# A helical minibinder on the sheet of a DUF4440 protein

The starting design was an 85-residue minibinder with three helices, set against a DUF4440 domain-containing protein from a Saprospiraceae bacterium. All structures and outcomes described here came from computer modeling, not measurement.

Target: MNTRLFYLIAIICFSLLSPASGQESDRVRTEIEDLLSMQSEAWNKGDIEGFMQTYWDQDELQFLSKSGPTFGYQNTLQNYYKRYPDRQSMGQLTFNVISLNKRSRKVYSLIGRYHLERVGIDNLEGYFLLILQKIRGHWKIVADSTH

Starting design: DEEDDDMLEAAHAFAMTLYEAIIEIIRSGGDDPEELRELARELVRLIARVRKAMEDGDDDFELTEEDQRLLQEAFEALVEYLAKQ

Computed backbone of the complex, before any changes:
């Protein structure tokens, strides 16, 4: 295991050792990991709109990719439809969380890796950074940078 | 304008996350390339601007095109580091 990845893992483990905030962090981590699981489950059923329900449904949503920024929920949804027009192109999505950090009581950041296993065309994989915010009792992705 | 405050908080969290990642790359590497140090300095300046906008309640604050390029460059540096691990 590379020393750099070890430091990222150590930061997460240190957060879990705090008695009271450790319980809150464990619960929030579970909620956010469940959000990612629900998101990938929708994708794996071919349901891009279900996948998008984890995103903040506002014009202020920021999505940054190699192609440049996309602003707003509707533009992001349309870009997903354009890039993934069928089940073959969507493939099977899995996520791996690299780090999850509290920024405030209602704001977390997450760095992760994705893999799209696809039959008959090249697989896709890369890294992403999410900013998640608790809005009206629900965690939502308010910013997404994917490479 | 609660949604505008949410956007500033998200921008702050985004820049802070990348700043901390770049600092960890620098601290963990034996060599400390000047490019990474420059990215960190630019991120500090962006963070300062975002914090000031948050303190002032600046509803007109927007990330500039240069700010967006900085965030993308910092994320690409992080991706390159992670891919080599």
């Amino acid at each position: 295991m590379n020393t750099r990845l070890f430091y990222l893992i150590a930061i997460i483990c240190f957060s879990l050792l705090s008695p009271a905030s450790g319980q809150e962090s464990d619960r929030v981590r579970t909620e956010i990991e469940d959000l990612l699981s629900m998101q990938s489950e929708a994708w794996n059923k071919g349901d891009i709109e279900g996948f998008m329900q984890t995103y903040w449904d506002q014009d202020e949503l920021q999505f940054l990719s190699k192609s440049g920024p996309t602003f707003g929920y509707q533009n992001t949804l349309q870009n997903y439809y354009k890039r993934y027009p069928d089940r073959q192109s969507m493939g099977q999505l899995t996520f791996n969380v690299i780090s999850l950090n509290k920024r405030s009581r209602k704001v977390y950041s997450l760095i992760g890796r994705y893999h799209l296993e696809r039959v008959g065309i090249d697989n896709l994989e890369g890294y992403f950074l999410l900013i998640l915010q608790k809005i009206r009792g629900h965690w939502k992705i308010v910013a997404d940078s994917t490479h | 304008d609660e949604e505008d405050d949410d956007m500033l908080e998200a921008a702050h969290a985004f820049a802070m996350t990348l700043y901390e990642a770049i600092i960890e790359i620098i601290r963990s590497g034996g060599d400390d390339p000047e490019e990474l140090r420059e990215l960190a300095r630019e991120l500090v300046r962006l963070i300062a601007r975002v914090r000031k906008a948050m303190e002032d309640g600046d509803d007109d604050f927007e990330l500039t095109e240069e700010d967006q390029r900085l965030l993308q460059e910092a994320f690409e540096a992080l991706v390159e580091y992670l891919a080599k691990q």

Helices 1 and 3 lay across the target's strands. Helix 1 ran from the target's W56 past I131 and L129 to R103, while helix 3 covered the target's F71, H147 and Y127. Each candidate was compared with the working design, the best found up to that point.

## Y81D

The binder's Y81, in helix 3, only grazed the target's R4. Aspartate here was predicted to improve binding and entered the working design. D81 held no steady contact, so the interface offered no clear explanation.

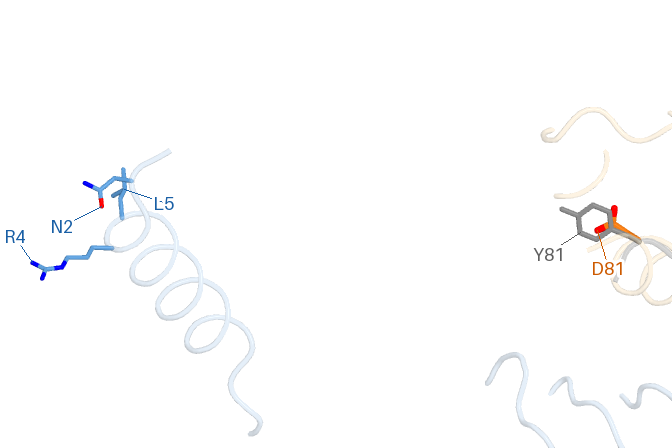
Y81D near target N2, R4 and L5, with the old side chain gray, the new one orange and target residues blue. Each close-up shows one of several predicted models, with close polar atoms joined by dashes; some don't hold up in repeat predictions, and the text doesn't count them.

## F14T, L18A and L71A

In helix 1, F14 rested on target L64, L129, I131, A143 and S145, and L18 on L129. In helix 3, L71 brushed target L64. The candidate scored far below the working design, and no reliable pose emerged. Shrinking three hydrophobic side chains together probably hollowed out the interface or loosened the binder's fold.

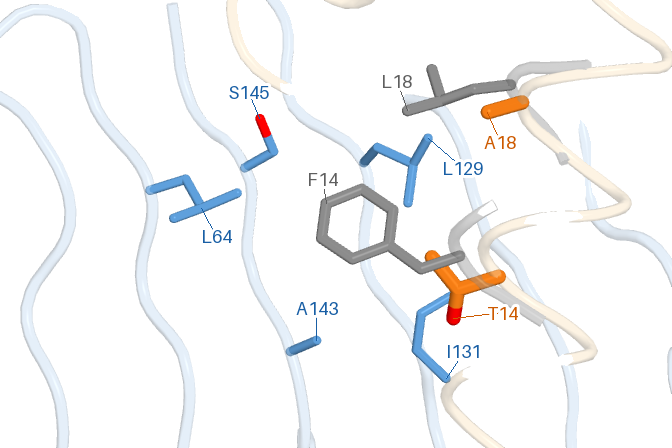
F14T and L18A, laid onto the earlier pose, with target L64, L129, I131, A143 and S145.

## E9K

E9 of helix 1 hydrogen-bonded to target S104 and lay against V107. Lysine underperformed in silico. It found no lasting partner, although binder L82 gained target I98. A positive charge may be unwelcome so near the target's R103.

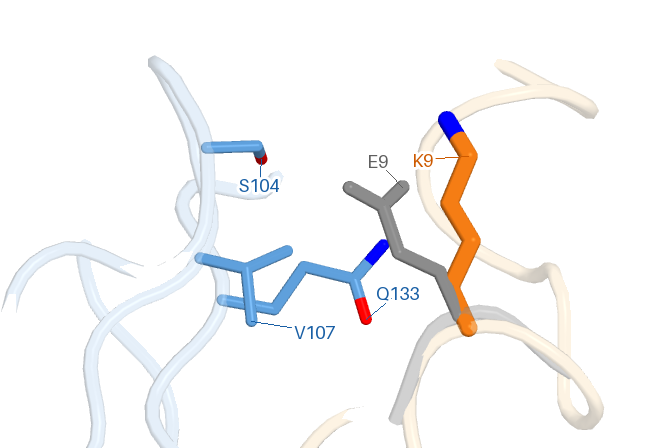
E9K with target S104, V107 and Q133.

## E2K

E2, at the start of helix 1, had no stable hold on the target. Reversing its charge left the prediction about level. K2 was equally unengaged, which probably explained the tolerance.

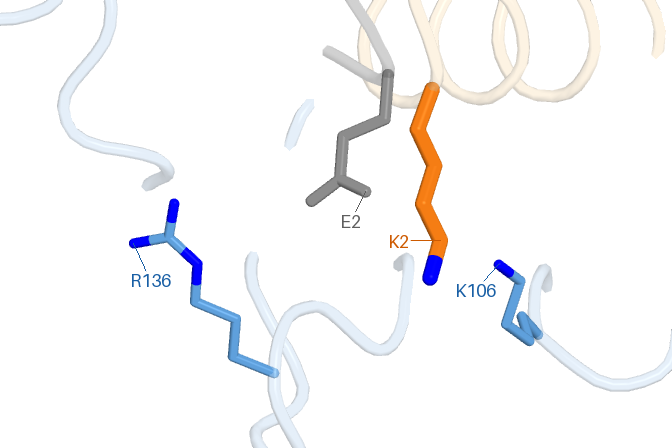
E2K with target K106 and R136.

## L82S

Late in helix 3, L82 leaned on the target's Y127. Serine was computed to be strongly unfavorable, and the complex could not be modeled with confidence. A small polar group presumably could not replace leucine's nonpolar cover of the ring.

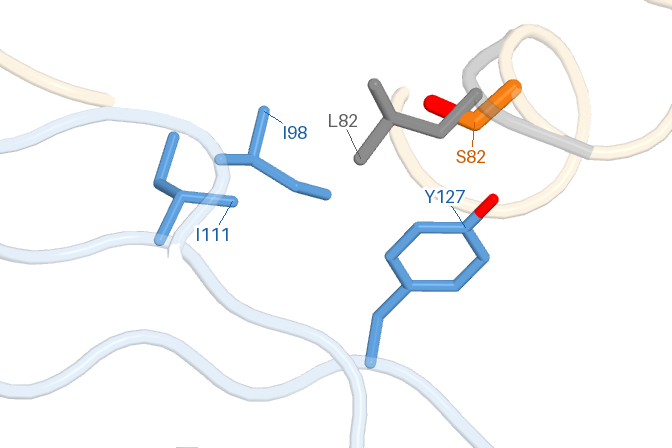
L82S with target I98, I111 and Y127.

## D6I

D6 of helix 1 sat against the target's Q133. With isoleucine, the candidate came out far ahead in the prediction and became the working design. I6 packed against target W56, Q133, I135 and V142, with a backbone hydrogen bond to Q133. A branched hydrocarbon likely suited this largely nonpolar patch better than a carboxylate, which is costly to strip of water. Elsewhere, binder E3 gained target E60 and L82 gained I98, while Q68 drew back from F71.

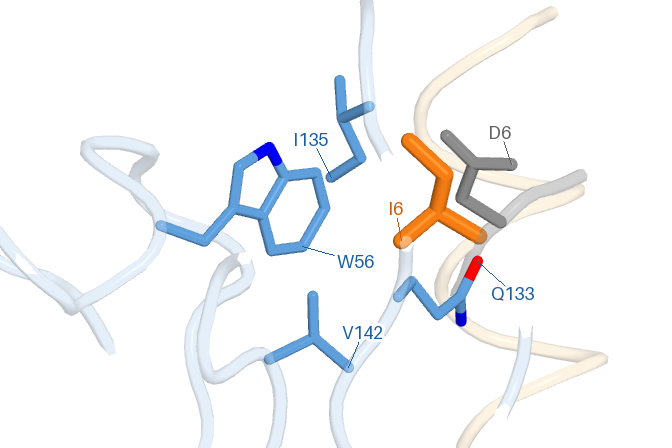
D6I with target W56, Q133, I135 and V142.

## E3N, F14M and Q68Y

E3 lay against target W56 and E60, and F14 covered the patch around L129 and I131. Q68, in helix 3, skimmed target P69 and F71. The combination outperformed the working design in silico, and all three mutations were carried forward.

N3 hydrogen-bonded to target Q58 and E60, replacing an acid that had faced another acid. M14 retained L129, I131 and A143 but gave up L64 and S145. Y68 spread over target Q62, L64, P69 and F71 and hydrogen-bonded to Q62, while binder L71 settled onto L64. Charge relief and wider packing were both plausible causes, but no mutation could be credited alone.

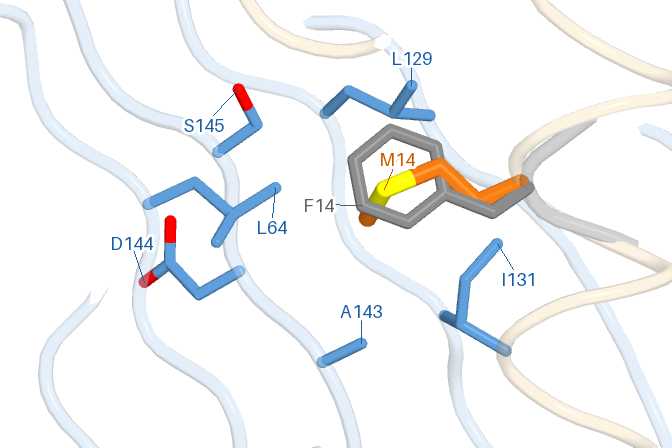
F14M with target L64, L129, I131, A143, D144 and S145.

## E20D, Q72I and E76S

E20 of helix 1 formed a salt bridge with target R103. In helix 3, Q72 hydrogen-bonded to the backbone of target S65, and E76 to H147. The candidate scored about even with the working design. D20 preserved the bridge, S76 preserved the hydrogen bond, and I72 packed on target L64 and G68, suggesting a fair exchange. Binder D81 also formed a salt bridge with target R4.

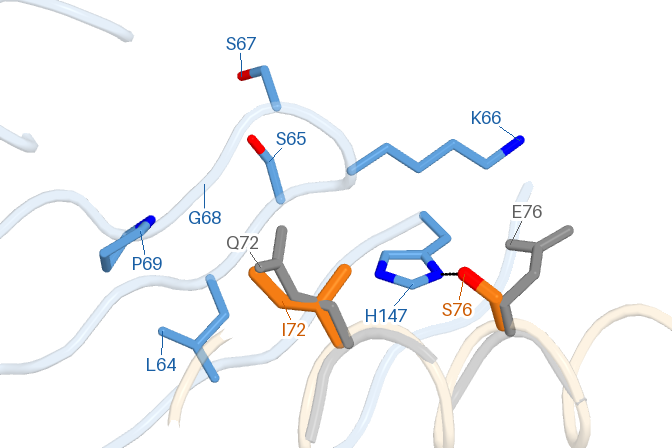
Q72I and E76S with target L64, the S65–P69 stretch and H147.

## Q72I

Here Q72, the partner of the target's S65 backbone, was changed alone. Predicted binding hardly moved. I72 met target L64, K66 and G68, and this packing apparently offset the lost hydrogen bond.

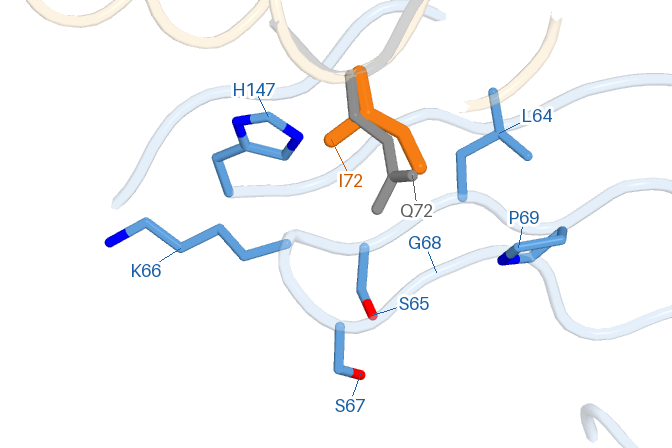
Q72I with target L64, the S65–P69 stretch and H147.

## E9A, Y68L and Q72I

E9 now simply rested on target V107. Y68 spanned Q62, L64, P69 and F71, and Q72 held the S65 backbone. Together the mutations were computed to be neutral. A9 scarcely reached the target, L68 kept P69 and F71, and I72 covered L64 and G68. Neither the acid at position 9 nor the tyrosine's hydrogen bond seemed essential in this setting.

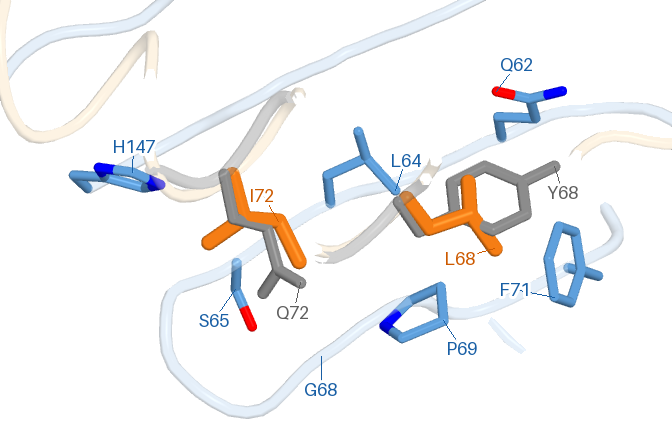
Y68L and Q72I with target Q62, L64, S65, G68, P69, F71 and H147.

## E42G

E42 belonged to helix 2 and made no steady target contact. Glycine came out level in the prediction. It too lay away from the target, and its usual cost to helix stability did not register.

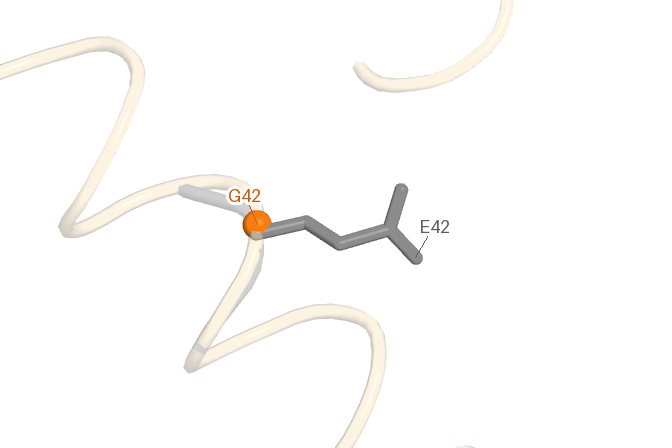
E42G, with no target residue near enough to draw.

## E76S

E76 hydrogen-bonded to the target's H147. Serine alone neither improved nor impaired predicted binding. Its hydroxyl kept that bond, so a polar group seemed sufficient without the charge.

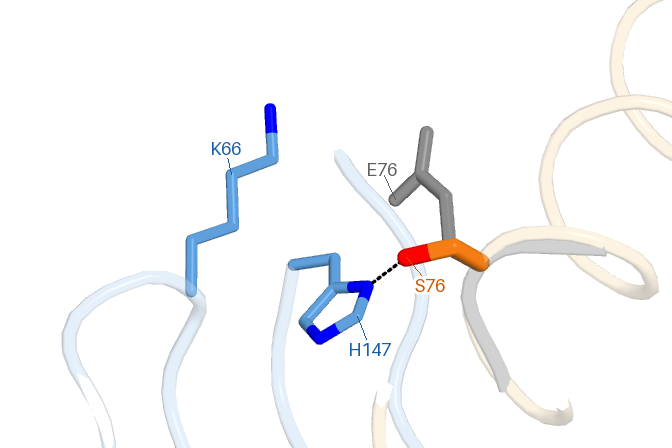
E76S with target K66 and H147.

## M7Y

By now M7, in helix 1, only glanced off target W56, E60 and Q62. Tyrosine scored on a par with it. Y7 packed on E60 and Q62, but binder A13 lost target R103. Extra bulk at this polar rim evidently added little.

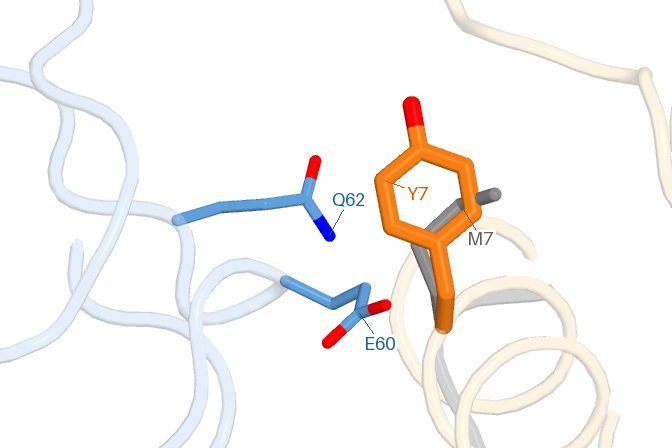
M7Y with target E60 and Q62.

## A83R

A83, at the end of helix 3, lightly touched target Y127. Arginine made no appreciable difference in silico. R83 lay on the ring but approached the target's K66, so repulsion may have canceled the added packing.

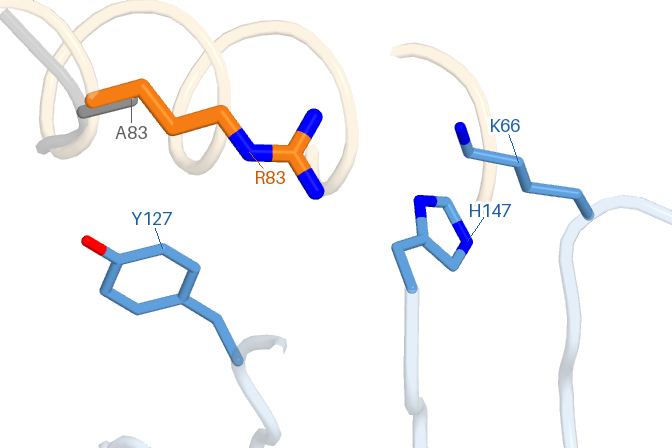
A83R with target K66, Y127 and H147.

## M7Q, Y68R and Q72E

M7 grazed the target near E60, Y68 covered the patch from Q62 to F71, and Q72 bonded to the S65 backbone. The candidate roughly matched the working design in the prediction. Q7 hydrogen-bonded to the target's E60 backbone, R68 packed on L64, P69 and F71, and E72 hydrogen-bonded to S145 and H147. These gains may have been balanced by binder T17 and L71 losing target L129 and L64, respectively.

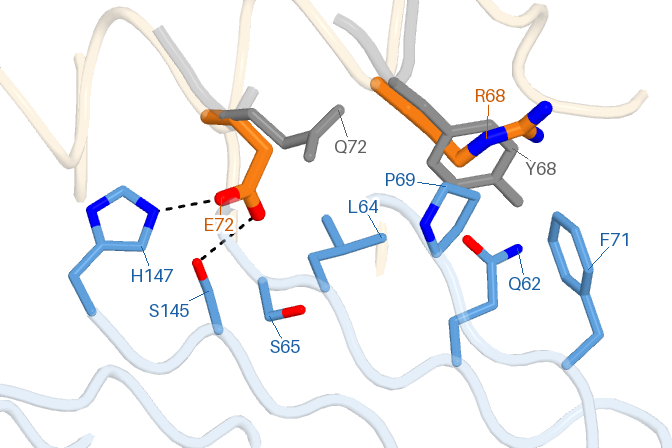
Y68R and Q72E with target Q62, L64, S65, P69, F71, S145 and H147.

## I6V

I6 nestled among target W56, I135 and V142, with a backbone hydrogen bond to Q133. Valine was computed to do about as well. It retained all these partners, suggesting that branched, nonpolar character mattered more than exact size.

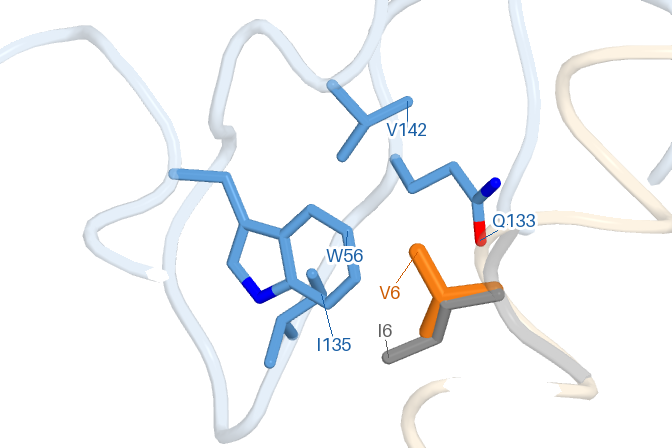
I6V with target W56, Q133, I135 and V142.

## A13S, M16Y and T17N

Along helix 1, A13 packed on target R103 and I131, and M16 brushed R103. T17 hydrogen-bonded to R103 and S109 and touched L129. This set was predicted to impair binding. Y16 lay against R103, but S13 lost contact with that arginine and N17 lost the hydrogen bond to it. The disturbed fit around R103, or added polarity beside I131 and L129, may have been responsible.

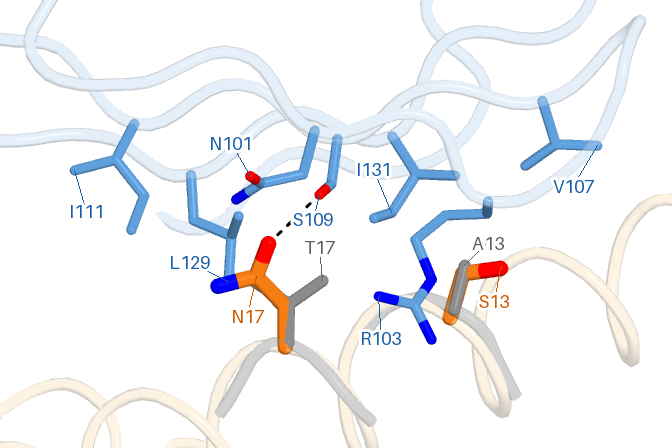
T17N and A13S with target N101, R103, V107, S109, I111, L129 and I131.

## E20N, F75W and L82M

E20 paired with the target's R103. In helix 3, F75 lay across target Y127–L129 and S145–H147, and L82 on I98 and Y127. The candidate came out behind in the prediction. N20 lost the salt bridge, W75 gained a hydrogen bond to S145 but left T146 and H147, and M82 exchanged I98 for I111. Binder T17, L71 and Q72 also shed contacts. The lost charge pair or a shifted helix 3 could each have contributed.

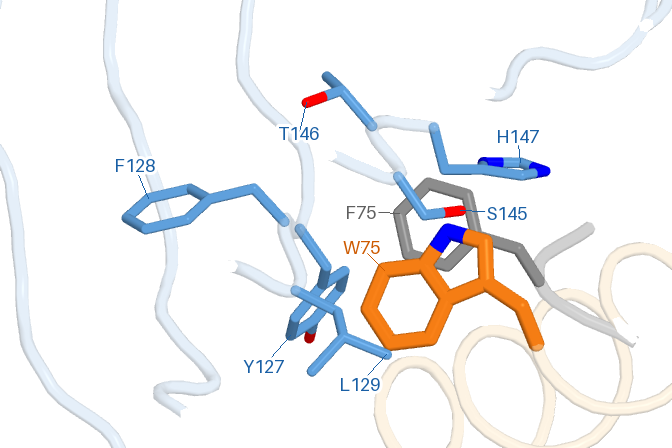
F75W with target Y127, F128, L129, S145, T146 and H147.

## Y68F

Y68 hydrogen-bonded to target Q62 and packed on L64, P69 and F71. Without its hydroxyl, the candidate scored much the same. F68 still covered Q62, P69 and F71, and binder Q72 took up L64, reinforcing the inference that the hydrogen bond was dispensable.

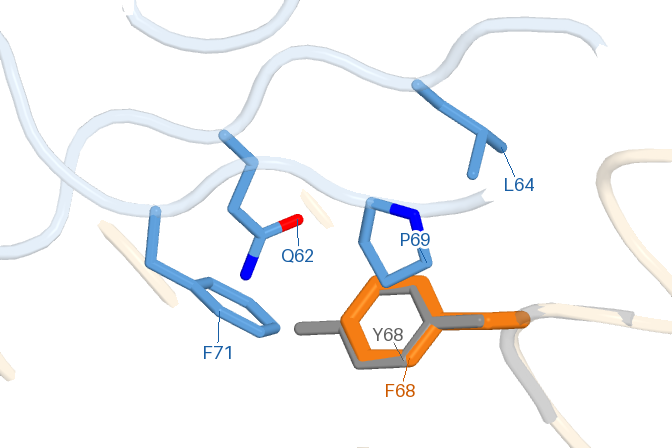
Y68F with target Q62, L64, P69 and F71.

## The final design

The best design carried E3N, D6I, F14M, Q68Y and Y81D. It scored far above the start, and its interface was modeled with confidence.

Final design: DENDDIMLEAAHAMAMTLYEAIIEIIRSGGDDPEELRELARELVRLIARVRKAMEDGDDDFELTEEDYRLLQEAFEALVEDLAKQ

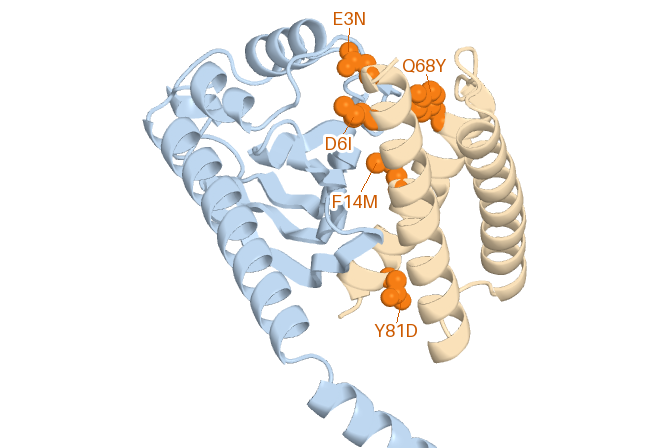
The whole complex, with the target pale blue, the binder pale orange and side chains changed from the start as orange spheres.

## What the target wants

The predictions favored nonpolar anchors on both contacting helices. The clearest were isoleucine or valine at binder position 6, against target W56, I135 and V142, and leucine at 82, against I98 and Y127. Between them, the best model covered the sheet with binder M14, L18, L71 and F75, although these were only varied in combination.

At the edges, the favored arrangement placed binder N3 beside target E60, and binder A13, T17 and an acid at 20 around target R103. That evidence also came from grouped mutations. Position 68 accepted several sizable side chains over target P69 and F71, while positions 2, 7, 42, 72, 76 and 83 tolerated the replacements tried.

The predictions argued against aspartate at 6, lysine at 9, tyrosine rather than aspartate at 81, serine at 82, and shrinking 14, 18 and 71 together. New contacts at the rim often left predicted binding unchanged, whereas the large swings accompanied gains or losses of hydrophobic side chains facing the target.